Small Swaps on a Helical Minibinder for Molybdopterin Synthase

The target is the catalytic subunit of molybdopterin synthase, a eukaryotic enzyme that helps build the molybdenum cofactor. The binder is a 68-residue minibinder: a loop followed by two helices. The structures and outcomes below are all computer estimates based on predicted interfaces; nothing has been measured.

Target sequence: MAEAESDRQRAIQSEADSHSGAGMPADHVEISADPLSLDAVVARCHDDGAGAIVTFVGITRNVFEGKKVLKLEYECYVPMAERKLLELCGLVRGRWDITKIAIAHRTGTVPVGESSVIIAVSSVHRKEALEATHYAIDELKATVPIWKKEFFEGGDVWKENAEQRREPLPPPSSL
Starting design: VSPEDLGWPLQDPNASIATVQKYLVELKELYLIARANAKSEEDRKRVDAQYERHVRLFNLYIARKRAQ

In the starting model, the binder's N-terminal loop runs beside the target's strand residues W147 and K148, where the backbones of binder Q11 and target I146 hydrogen-bond. Helix 1 places Y23, L27 and L30 against the target's helical residues P79, M80, R83 and K84, while E26 and E29 form salt bridges with K84 and R83. Helix 2 brings R53 and H54 to the target's E75, C76 and Y77, and L57 and F58 to W147. The site is thus a mixture of greasy surface, aromatic rings and charges of both signs.

Each round tests one or more swaps on the best design so far, called the baseline. A swap that is predicted to improve the baseline is carried forward; any other is dropped.

The first round makes the swap L57I, on helix 2. It underperforms the baseline in silico and is dropped. L57 lies against the target's W147, and I57 still does. The binder settles a little differently, with Y23 gaining M80 and Q11 losing K148. Isoleucine is as greasy as leucine but differently branched, so shape may matter here, though the contacts do not settle it.

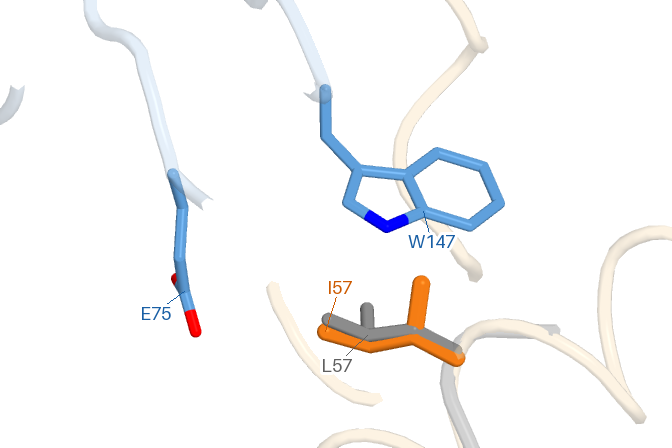
L57I, with the old side chain in gray, the new one in orange and the target's E75 and W147 in blue. The close-ups each come from a single predicted structure, whose polar contacts are dashed; the description keeps to bonds found in a majority of the models.

Next comes Q11K, in the loop. This swap is expected to hurt badly, and the baseline stands. Q11 shares a backbone hydrogen bond with the target's I146 and rests its side chain on K148. With K11 the model gives no placement that can be trusted, so no new contacts can be read. A likely reason is charge: lysine brings a positive group close to the target's K141 and K148.

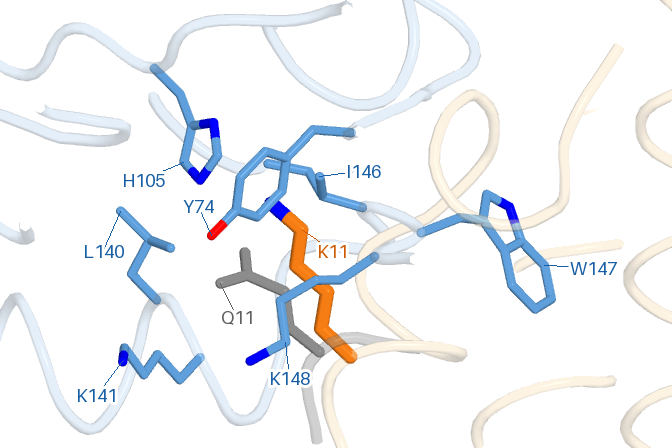
Q11K laid onto the earlier design's pose, near the target's K141, I146 and K148.

The following round is H54W, on helix 2. It underperforms in silico, and H54 stays. The histidine hydrogen-bonds to the target's E75 and to the backbone of Y77, while touching E75, C76 and Y77. W54 keeps those three neighbors and adds W147, but both hydrogen bonds go, as do Q11's contact with K148 and R53's packing against E75. The extra aromatic surface probably does not repay the lost polar contacts.

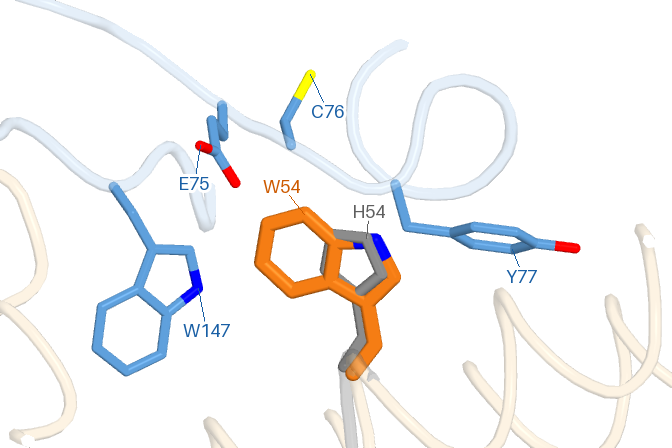
H54W beside the target's E75, C76, Y77 and W147.

E4M + R53K pairs a loop position with one on helix 2. The result is predicted to be level with the baseline, which is kept. Neither E4 nor M4 has a steady contact with the target. R53 forms a salt bridge with the target's E75, and K53 forms it too. Since both side chains are positively charged, the near-tie is unsurprising, although a paired test cannot rule out small effects that cancel.

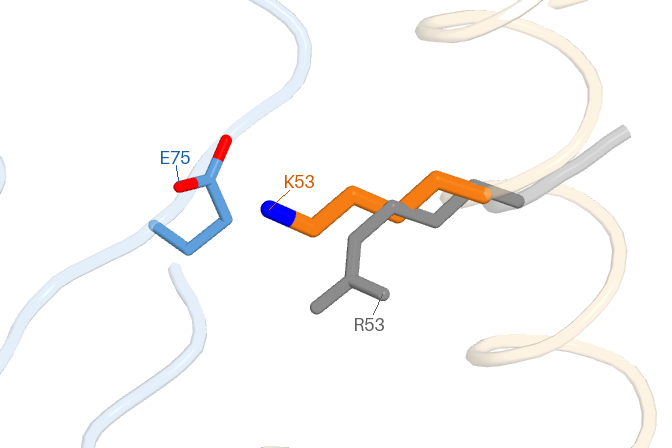
R53K and its partner on the target, E75.

Position 11 returns with Q11I. The swap outperforms the baseline in silico and is carried forward. The backbone hydrogen bond to the target's I146 survives, and the I11 side chain now touches Y74, L140, K141, I146 and K148, where Q11 reached only K148. Y23 also gains M80. A greasy side chain plausibly suits L140 and I146, and it avoids the added charge of K11.

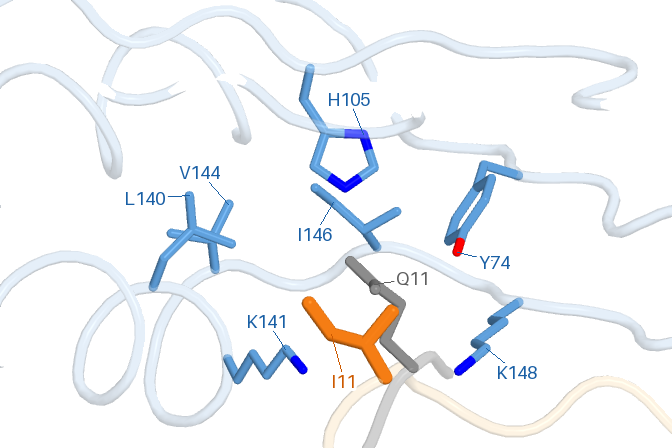
Q11I among the target's Y74, L140, K141, I146 and K148.

F58G, on helix 2, empties a position facing the target. It is expected to hurt severely, so F58 remains. The phenylalanine lies against the target's M80, P145 and W147; glycine keeps only a marginal contact with W147. The model also moves E26 away from the like-charged E87 on the target, but that relief evidently does not make up the difference. The simplest inference is that a large greasy contact has been lost.

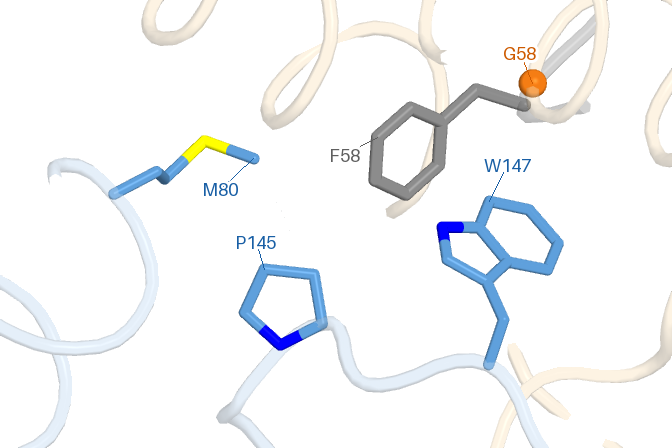
F58G near the target's M80, P145 and W147.

Y31I + F58V changes one residue on each helix. The pair underperforms by a wide margin in silico, and the baseline is unchanged. I31 gains a firmer contact with the target's Y77 than Y31 had. V58, however, holds only W147, losing M80 and P145, while L10 lets go of P145 and I11 of Y74 and K148. The smaller side chain at 58 is a plausible cause, given F58G, but this round does not separate the two swaps.

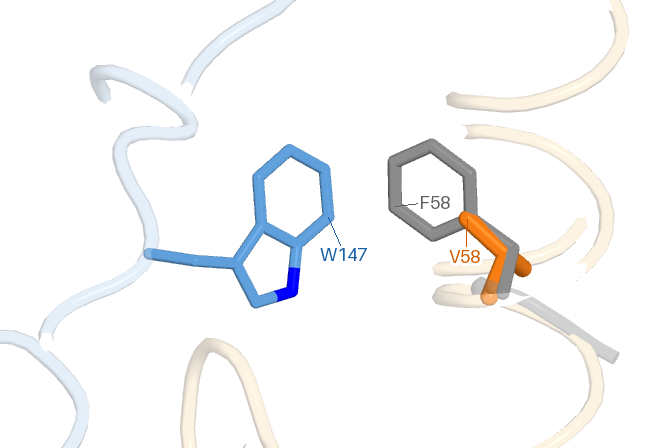
F58V beside the target's W147, with the old binder laid onto the new pose.

Y23F + A34E makes two changes on helix 1. Together they outperform the baseline in silico, and both are carried forward. Y23 touches the target's M80, K84 and P145 and hydrogen-bonds to the backbone of T143; F23 gives up that bond but stays against T143 and P145. A34 has little contact with the target, whereas E34 forms a salt bridge with its R8 and a hydrogen bond with its Y77. The new charge pairing may well help, but neither swap can be credited alone.

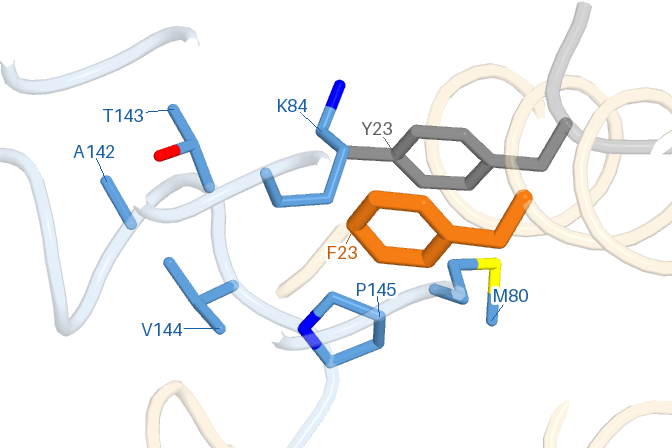
Y23F, with the target's M80, K84, T143 and P145.

A63W, on helix 2, puts a large ring where alanine has no steady contact. The outcome is predicted to be about even, so A63 stays. W63 lies against the target's L169, P170, P171 and P172 and hydrogen-bonds to the backbone of P170. Those contacts look generous on paper, and they do not explain why the design gains nothing.

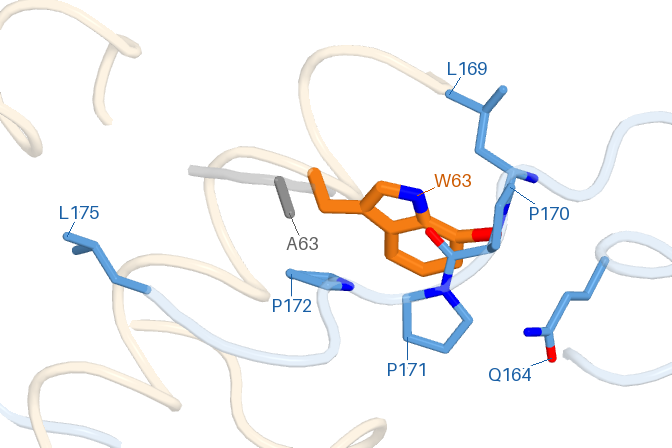
A63W and the target's L169, P170, P171 and P172.

F23I revisits helix 1, this time alone. It is expected to hurt, and F23 is retained. The phenylalanine touches the target's T143 and P145; isoleucine keeps only P145. D12 gains a backbone hydrogen bond with K141, but I11 loses K148, E26 loses its packing on K84, and H54 loses a hydrogen bond to W147. Both residues are greasy, so the missing aromatic ring is the likelier reason.

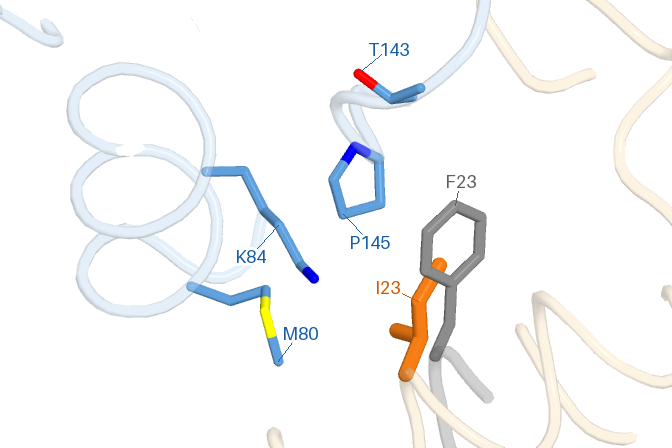
F23I near the target's T143 and P145.

L30V + H54W touches both helices. The pair underperforms in silico, leaving the baseline as it was. V30 holds the target's M80 and R83, as L30 does, and adds Y77 and P79. W54 gains packing on W147 but loses the histidine's hydrogen bonds to E75 and W147, and E34 loses its bond to Y77. H54W also fell short by itself, so it may account for much of this result; the share due to L30V is unknown.

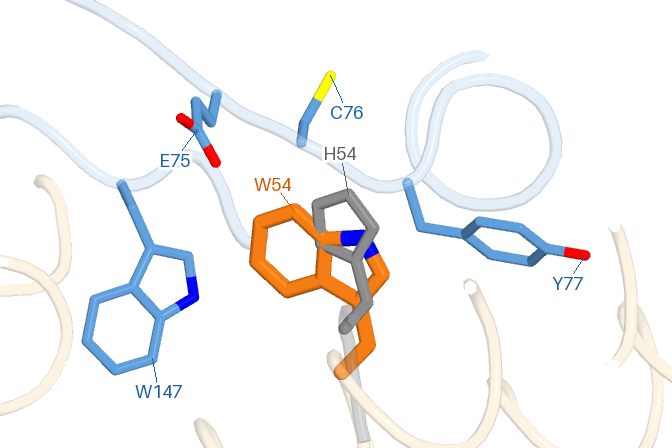
H54W in the current baseline, with the target's E75, C76, Y77 and W147.

L27K + V47W follows, one swap on each helix. The pair is expected to hurt badly and is dropped. L27 lies against the target's Y77 and M80, while V47 has only slight contact with Y77. The model offers no reliable pose for the double variant, so its contacts cannot be compared. Placing a charge where leucine meets greasy neighbors is a reasonable suspect, but V47W has not been cleared.

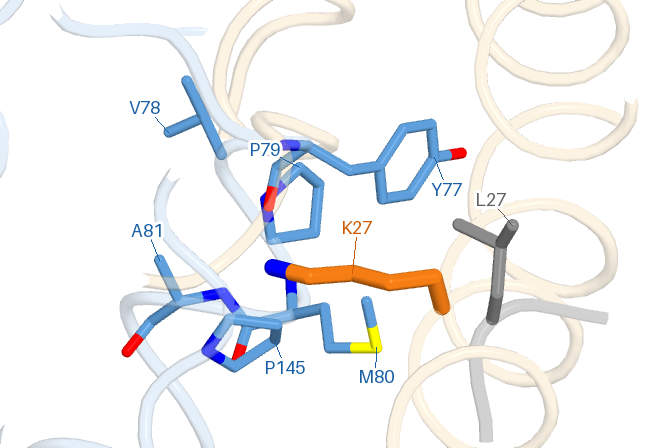
L27K laid onto the earlier design's pose, near the target's Y77 and M80.

D12M is a single swap in the loop. It comes out roughly level with the baseline in silico, and D12 stays. The aspartate only grazes the target's K141 and A142, whereas M12 rests on A142, T143 and V144, and W8 gains Y74. The contacts do not show why this added greasy surface brings no predicted benefit.

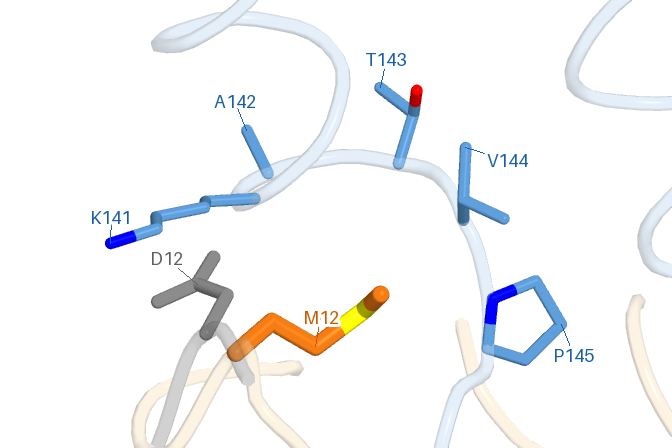
D12M beside the target's A142, T143 and V144.

E34R + R64M reverses a charge on helix 1 and removes one on helix 2. The pair underperforms heavily in silico, so neither swap is kept. E34 has its salt bridge with the target's R8 and its hydrogen bond to Y77; R64 lies against L169. No trustworthy pose emerges for the variant. Arginine at 34 would set like charge near R8, which may contribute, but the effects of the two swaps remain tangled.

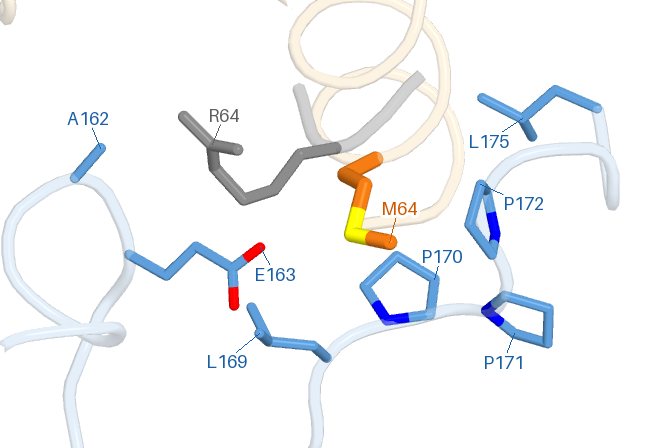
R64M laid onto the earlier design's pose, near the target's L169.

R66M sits near the end of helix 2. It is predicted to make no real difference, and the baseline is kept. Neither R66 nor M66 has a steady contact with the target, which fits the flat result.

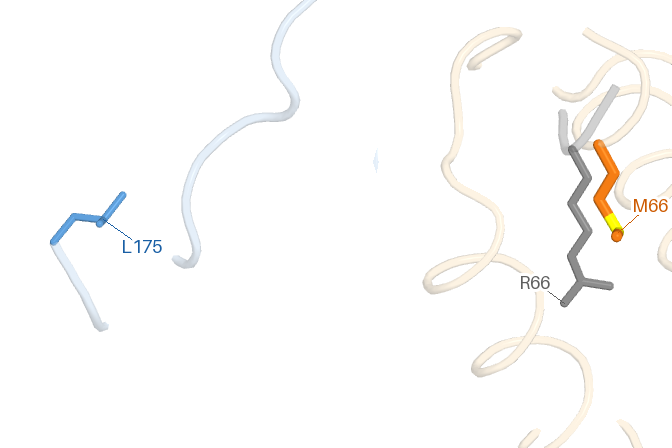
R66M, with the target's L175 as the nearest residue drawn.

R46V lies toward the start of helix 2. It too is expected to leave binding about unchanged, so R46 remains. Neither side chain holds a steady target contact. W8, in the binder's loop, picks up Y74, without a noticeable predicted gain.

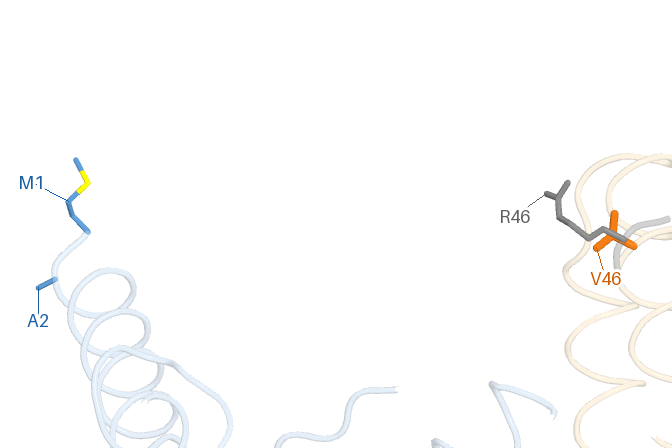
R46V, shown with the target's M1 and A2.

P9K returns to the loop. The swap outperforms the baseline in silico and is carried forward. P9 has a backbone hydrogen bond with the target's K148 and packs against it; K9 keeps the bond and adds a salt bridge with E150. L6 gains a backbone hydrogen bond to K149, W8 gains Y74, and D12 gains A142. There are losses as well, including I11's contact with K148 and H54's hydrogen bond to E75. Opposite charges meeting at E150 offer the plainest explanation.

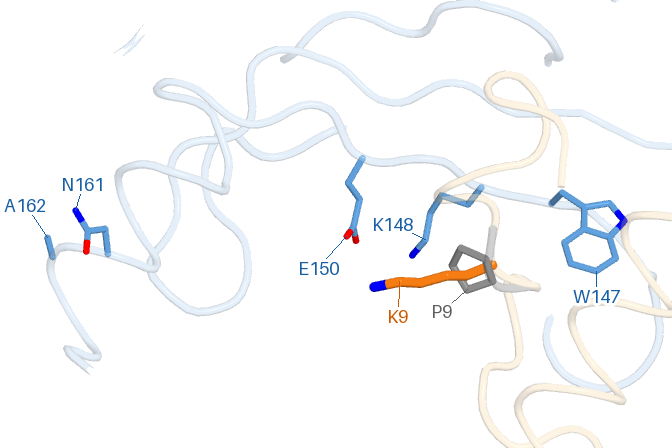
P9K and the target's K148 and E150.

L10V + L57G trims two greasy side chains, one in the loop and one on helix 2. The pair is expected to hurt greatly, and both leucines stay. L10 touches the target's P145 and W147, but V10 reaches only W147. L57 lies against W147, which G57 hardly meets. Y61 also loses W147, and L6 loses its backbone bond to K149. Less greasy cover over W147 is the likely cause, with the blame not divisible between the swaps.

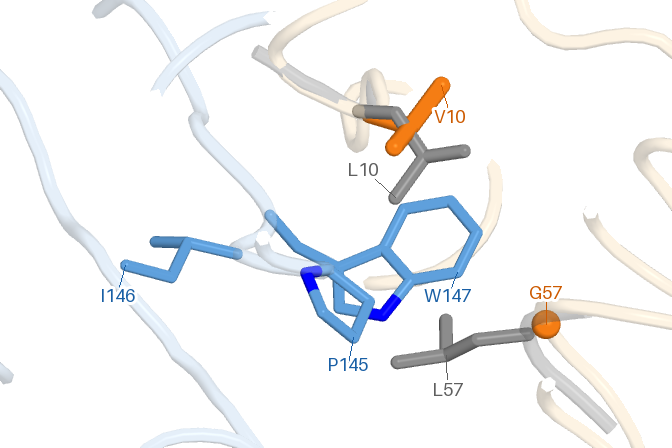
L10V + L57G around the target's P145 and W147.

The best design overall therefore carries Q11I, Y23F, A34E and P9K, and it is predicted to bind far better than the starting design.

Final design: VSPEDLGWKLIDPNASIATVQKFLVELKELYLIERANAKSEEDRKRVDAQYERHVRLFNLYIARKRAQ

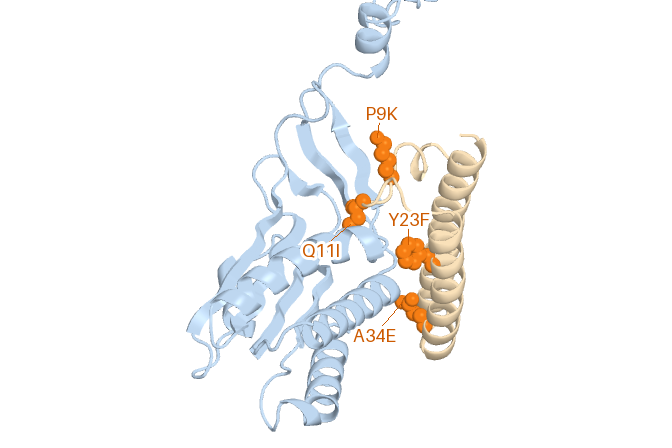
The whole final complex, with the target in pale blue, the binder in pale orange and the side chains that differ from the start as orange spheres.

What does this target want from a binder? The predictions favor a greasy center around the target's M80, P145 and W147. F58 looks most demanding: glycine there does great predicted harm, and valine does too, though alongside Y31I. L57 prefers to stay leucine, L10 probably does as well, and position 23 favors an aromatic ring over isoleucine. L27 also appears to belong to this greasy surface, but its only test was shared with V47W.

Around that center, side chains should match their neighbors. Position 11 favors isoleucine over glutamine, and lysine there is best avoided. Two residues away, lysine at 9 is favored, with the target's E150 in reach, so a positive charge helps or hurts according to its exact place. Position 53 seems to need only a positive charge facing E75. Glutamate at 34 is promising and arginine doubtful, though both were tested in pairs, and the final model shows E34 bonded to Y77 but no longer to R8. H54 is better left alone than replaced by tryptophan.

Finally, extra contact is not the same as predicted gain. Large or greasy additions at 63 and 12 touch more of the target without improving the design, and swaps at 46 and 66, away from steady contact, change little.